# Side-chain replacements in a minibinder against a Dyadobacter DUF7674 protein

The target is a DUF7674 domain-containing protein from Dyadobacter.

Target sequence: MRRKVKQGIYKQMQKFADLTRTMITTGKLDRAKKCFSIVESLYITGNAQTKSAISNVYIYSVSGVLEINHLNIEKLFPNTLKKEYIKQINAS

Starting binder sequence: SDRYVFKLIKKGGRKKGISDFNIQFFLINIMIVLVFEDLIDEVPKLKSSEDIKKLLSKVKSKISHRLKEGGFDDEELRKKLAEAIDEAIEEA

Structure prediction before any mutation:
Amino acid sequence: MRRKVKQGIYKQMQKFADLTRTMITTGKLDRAKKCFSIVESLYITGNAQTKSAISNVYIYSVSGVLEINHLNIEKLFPNTLKKEYIKQINAS
Amino acid sequence: SDRYVFKLIKKGGRKKGISDFNIQFFLINIMIVLVFEDLIDEVPKLKSSEDIKKLLSKVKSKISHRLKEGGFDDEELRKKLAEAIDEAIEEA
Repeated sequence: MRRKVKQGIYKQMQKFADLTRTMITTGKLDRAKKCFSIVESLYITGNAQTKSAISNVYIYSVSGVLEINHLNIEKLFPNTLKKEYIKQINAS
Repeated sequence: SDRYVFKLIKKGGRKKGISDFNIQFFLINIMIVLVFEDLIDEVPKLKSSEDIKKLLSKVKSKISHRLKEGGFDDEELRKKLAEAIDEAIEEA
């Protein structure tokens, strides 16, 4: 069970990322921003595994759809997610 | 605020002996519940203890089914999550 829960953290984070991506591609940006805010709160209060899932799964996949749709990530992401996004583009 | 809500759930989970891994898994699934139950719009409106208690009660009513769908089928641990949410409601 505990091993399945570890795998499920990344899987469930990808599910939440997919829900957010659908909001973005269907033009529901106000709703997507509420998702960004909740994920930021989870990042701030979460453990290292949760922070890693947010950075490697959520920010990675959501920022990709924002870029493809030419949306301004700096205006849409709250401060903590924006900092993590900048770290990712600087490391690549 | 949503940070406070996550902190309340984490504290309640620790009081009930829920592991850190399971608490993080619960928090991610709670975010998914907020989207599927159209509760995401209520999160920015959380101003009072009463608002927080109402949100947590709605989450409590939906989370067991969501956890089963997320691959978390340990009934005893789901009961502990419900108790952790009760602790969070009491502290709110």

All structures and all statements about binding come from computational prediction, not from measurement.

## Helix 2 and the neighboring acidic patch

The replacement D38S is predicted to be neutral. In the loop after binder helix 2, D38 forms a salt bridge with target R31, which serine only grazes. This charge pair therefore appears dispensable. The starting sequence remains the working design.

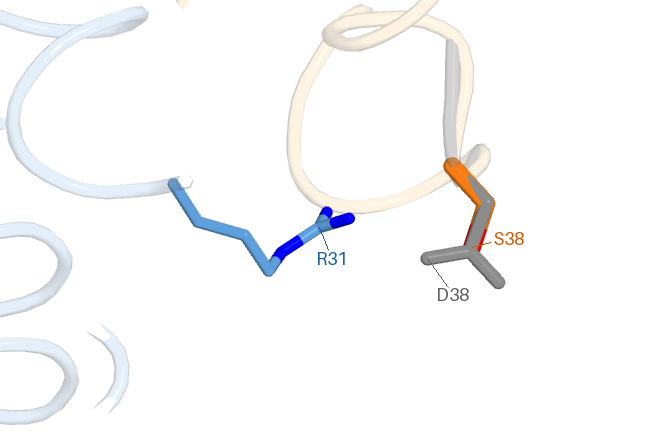
D38S beside target R31, with the old side chain in gray, the new one in orange and the target residue in blue. These views use one predicted model apiece and draw its polar contacts as dashes; the description keeps to bonds found in a majority of the models.

With I32V, predicted affinity decreases sharply. I32, in binder helix 2, rests against target Q12, K15 and F16, whereas valine reaches only F16. Binder V35 also loses target M23. The shorter side chain probably leaves this surface underfilled.

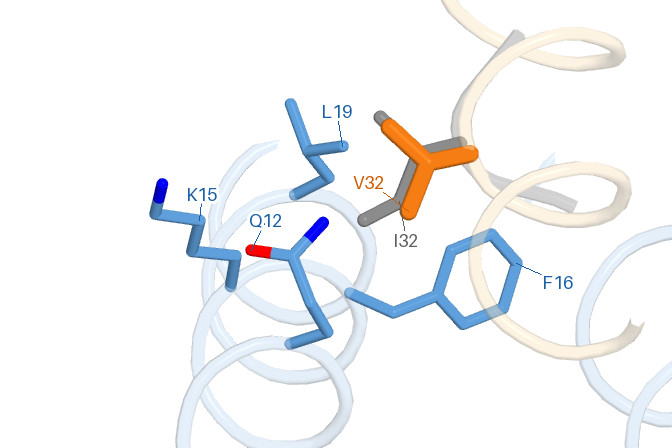
I32V with target Q12, K15, F16 and L19.

The D38L design is a far poorer predicted binder than the working design. It cannot be placed reliably on the target, so its contacts offer no explanation. Since serine is tolerated here, the cost may come from putting a bulky hydrophobic group in the loop, more than from removing the charge.

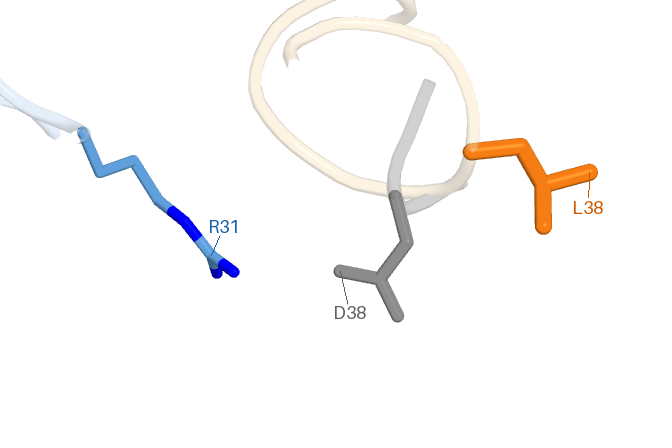
D38L near target R31.

D41G, in binder helix 3, is predicted to be strongly deleterious. Aspartate forms salt bridges with target R31 and K34, while glycine makes no lasting contact, and helix 2 also loses contacts with target V5, Q12 and M13. Both the missing charge and the low helix propensity of glycine may contribute.

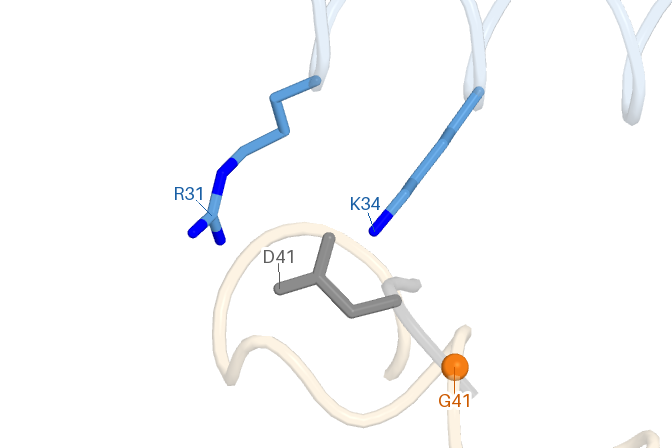
D41G with target R31 and K34.

M31F underperforms in silico by a wide margin. From binder helix 2, methionine fits among target M13, F16, I38, V39 and L42. Phenylalanine loses M13 and V39, and helix 1 gives up some packing as well. A rigid ring seems unable to follow this hydrophobic pocket as a flexible chain can.

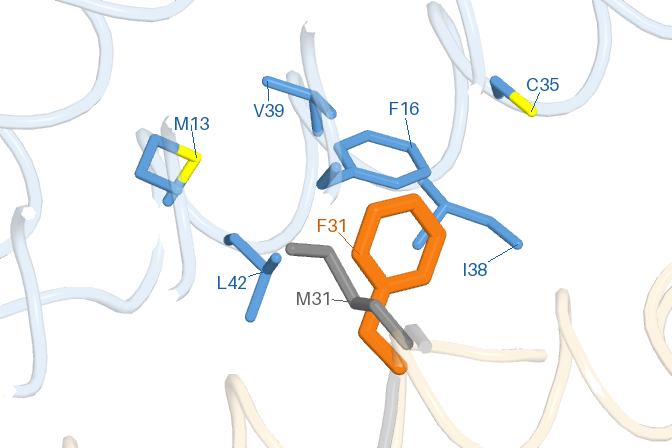
M31F among target M13, F16, C35, I38, V39 and L42.

The D41M design is predicted to bind much worse. No dependable arrangement of the complex emerges, but methionine cannot reproduce the salt bridges to target R31 and K34. Because methionine suits helices, the result suggests that charge matters here apart from backbone stability.

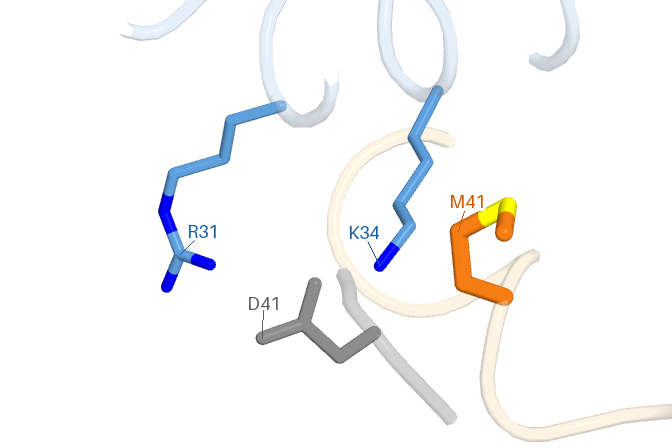
D41M laid onto the earlier design's pose, with target R31 and K34.

## The rim of the interface

Predicted affinity decreases with F72Y, in the loop after binder helix 4. Phenylalanine has no persistent contact with the target, whereas tyrosine lies against target V5. The added contact does not explain the decrease.

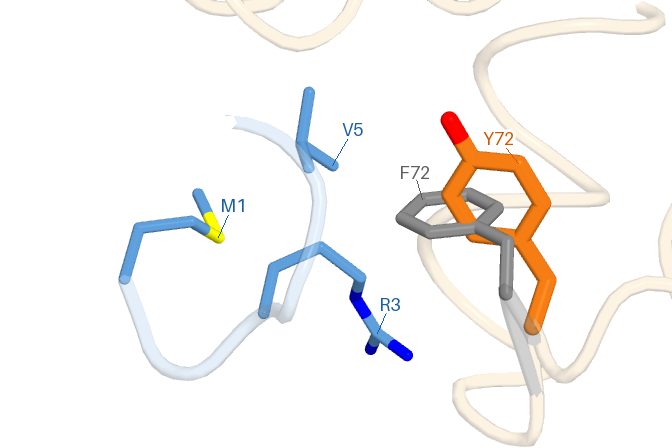
F72Y with target M1, R3 and V5.

R3T, in binder helix 1, leaves predicted affinity about the same. Arginine lies along target S41 and I44 without forming a salt bridge, and threonine meets target T45 instead, apparently an even exchange. The working design is still the starting sequence.

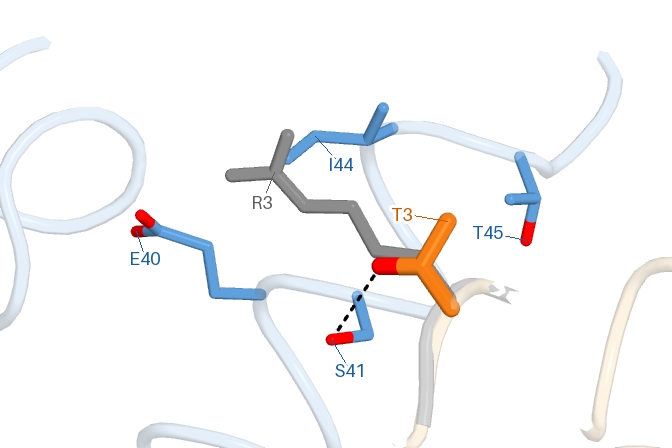
R3T with target E40, S41, I44 and T45.

## Along helix 2 and into helix 3

F36E outperforms the working design in silico and is carried forward. At the end of binder helix 2, phenylalanine covers target K15 and L19, whereas glutamate forms a salt bridge with K15. Binder R66 gains a hydrogen bond to target Q12, although binder N29 loses one and some helix 2 packing disappears. An acid plausibly suits this site because target K15 lies close to the like charge of binder R66.

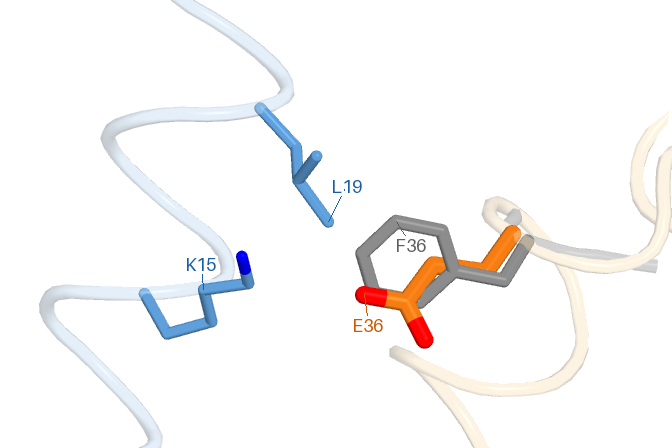
F36E with target K15 and L19.

Adding F21D increases predicted affinity, and the working design becomes F21D/F36E. Near the start of binder helix 2, phenylalanine leans on target R2 and Q49, while aspartate makes a hydrogen bond to target N47. These polar surroundings probably suit a small hydrogen-bond acceptor better than an aromatic ring.

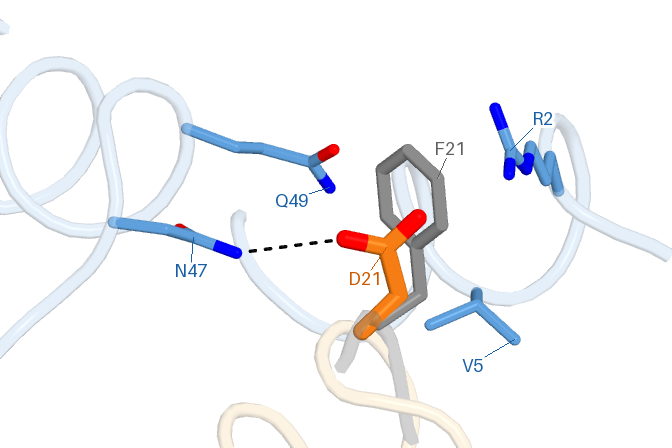
F21D with target R2, V5, N47 and Q49.

On this background, D41Y gives a poorer predicted binder. Tyrosine lies against target R31 and K34 and hydrogen-bonds to the R31 backbone, but the salt bridges are gone. Among other shifts, binder V35 loses target L19 and M23. The new contacts apparently fail to make up for these losses.

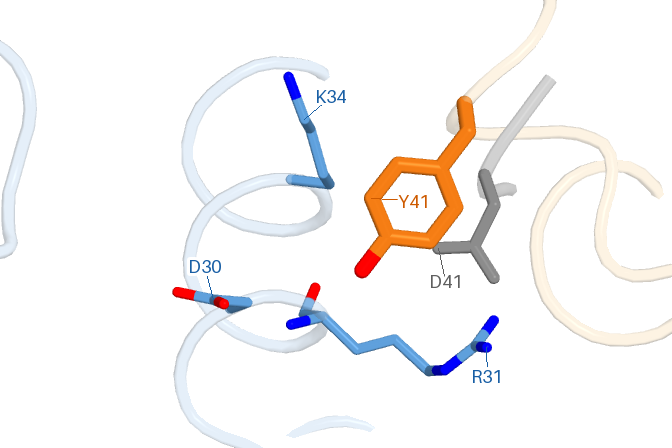
D41Y with target D30, R31 and K34.

D41W also underperforms in silico. Tryptophan spreads over target D30, R31 and K34 in place of the salt bridges, and binder V43 loses target I38. Every uncharged residue tried at binder position 41 is predicted to be deleterious, which points to a preference for negative charge opposite this basic patch.

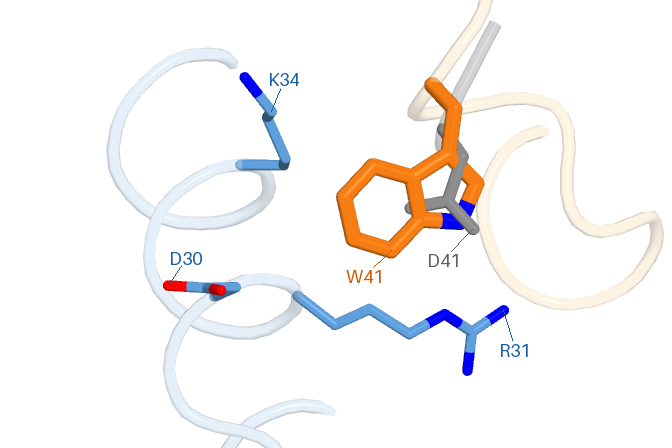
D41W with target D30, R31 and K34.

F25L is predicted to be beneficial, making F21D/F25L/F36E the working design. In binder helix 2, leucine keeps the ring's contacts with target G8, I9 and Q12 and adds V5. Binder D21 also reaches V5, and the backbone of binder E69 gains a hydrogen bond to target Q12. Although a little packing is lost elsewhere, the smaller side chain may sit more comfortably against this target helix.

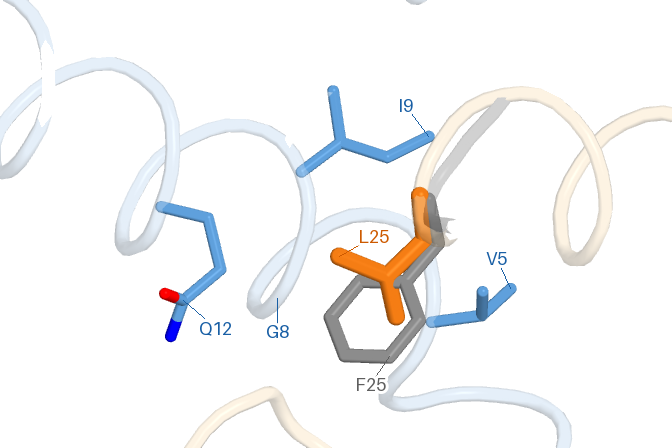
F25L with target V5, G8, I9 and Q12.

## Helices 1 and 2 and the loop after helix 4

The R3L design is predicted to bind about as well as the working design and is not adopted. Leucine retains arginine's contacts with target S41 and I44 and adds T45. As with threonine, the result suggests that binder position 3 places few demands on its side chain.

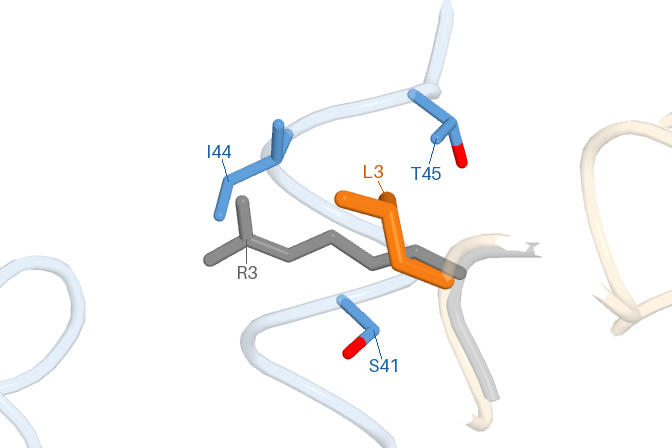
R3L with target S41, I44 and T45.

I32Y is predicted to be deleterious. Tyrosine keeps isoleucine's contacts with target K15 and F16 but trades Q12 for L19, and binder V35 loses target M23. The smaller valine also gives up Q12 and M23, so this site appears to need a close match in size and shape.

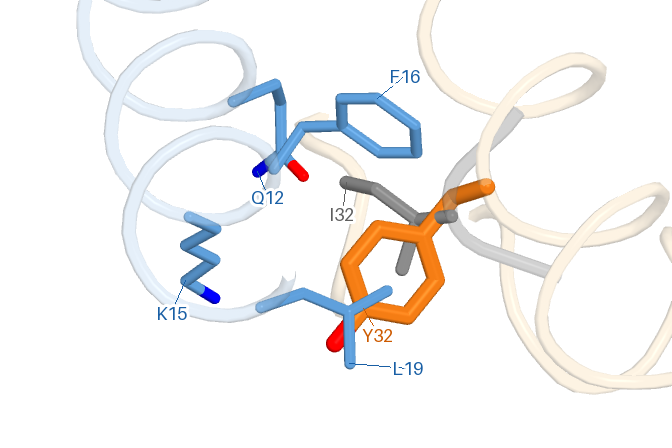
I32Y with target Q12, K15, F16 and L19.

With D74P, in the loop after binder helix 4, predicted affinity decreases steeply. Neither residue holds a stable contact with the target, yet binder R66 and E69 lose their hydrogen bonds to target Q12, while binder N29 regains one. Proline may constrain the loop and thereby shift the preceding helix.

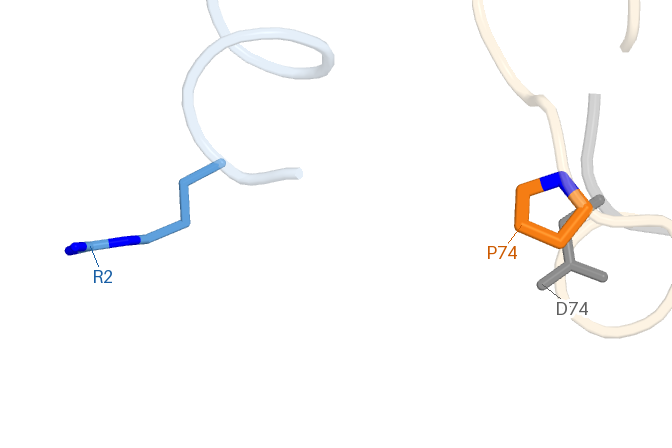
D74P with target R2.

D20E makes little difference to predicted affinity and is not carried forward. Early in binder helix 2, aspartate sits against target N47 and hydrogen-bonds to it, whereas glutamate scarcely reaches it. The bond seems expendable, perhaps because binder D21 also engages N47.

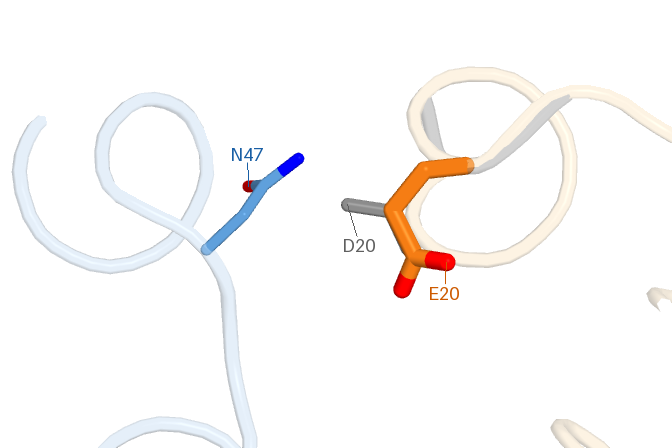
D20E beside target N47.

## The interface as a whole

The best design of the series is F21D/F25L/F36E. It is predicted to bind far better than the starting sequence, and its interface is modelled with confidence.

Final binder sequence: SDRYVFKLIKKGGRKKGISDDNIQLFLINIMIVLVEEDLIDEVPKLKSSEDIKKLLSKVKSKISHRLKEGGFDDEELRKKLAEAIDEAIEEA

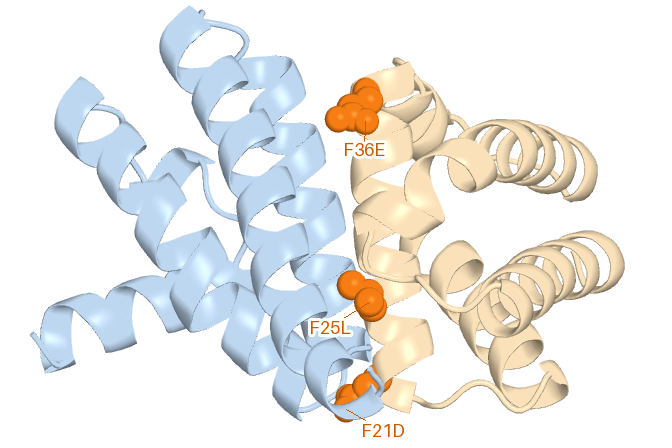
The whole final complex, with the target in pale blue, the binder in pale orange and the side chains of F21D/F25L/F36E as orange spheres.

The predictions favor a closely fitted aliphatic face on binder helix 2. Flexible M31 sits against target F16, I38 and L42, I32 spans target Q12, K15 and F16, and leucine is preferred to phenylalanine at position 25. Binder F6, L27, I28, V35 and I40 complete the modelled hydrophobic surface, although no replacement tests them.

Around this core, the predictions favor acidic binder residues: D21 by target N47, D41 by target K34, and E36 near target K15, though that last salt bridge does not persist in the final model. Binder positions 3 and 20 tolerate the replacements tried, and position 38 accepts serine.

The binder changes to avoid, on these predictions, are aromatic rings at positions 31 and 32, a shorter side chain at 32, loss of the charge at 41, leucine at 38, and tyrosine at 72 or proline at 74 in the loop after helix 4.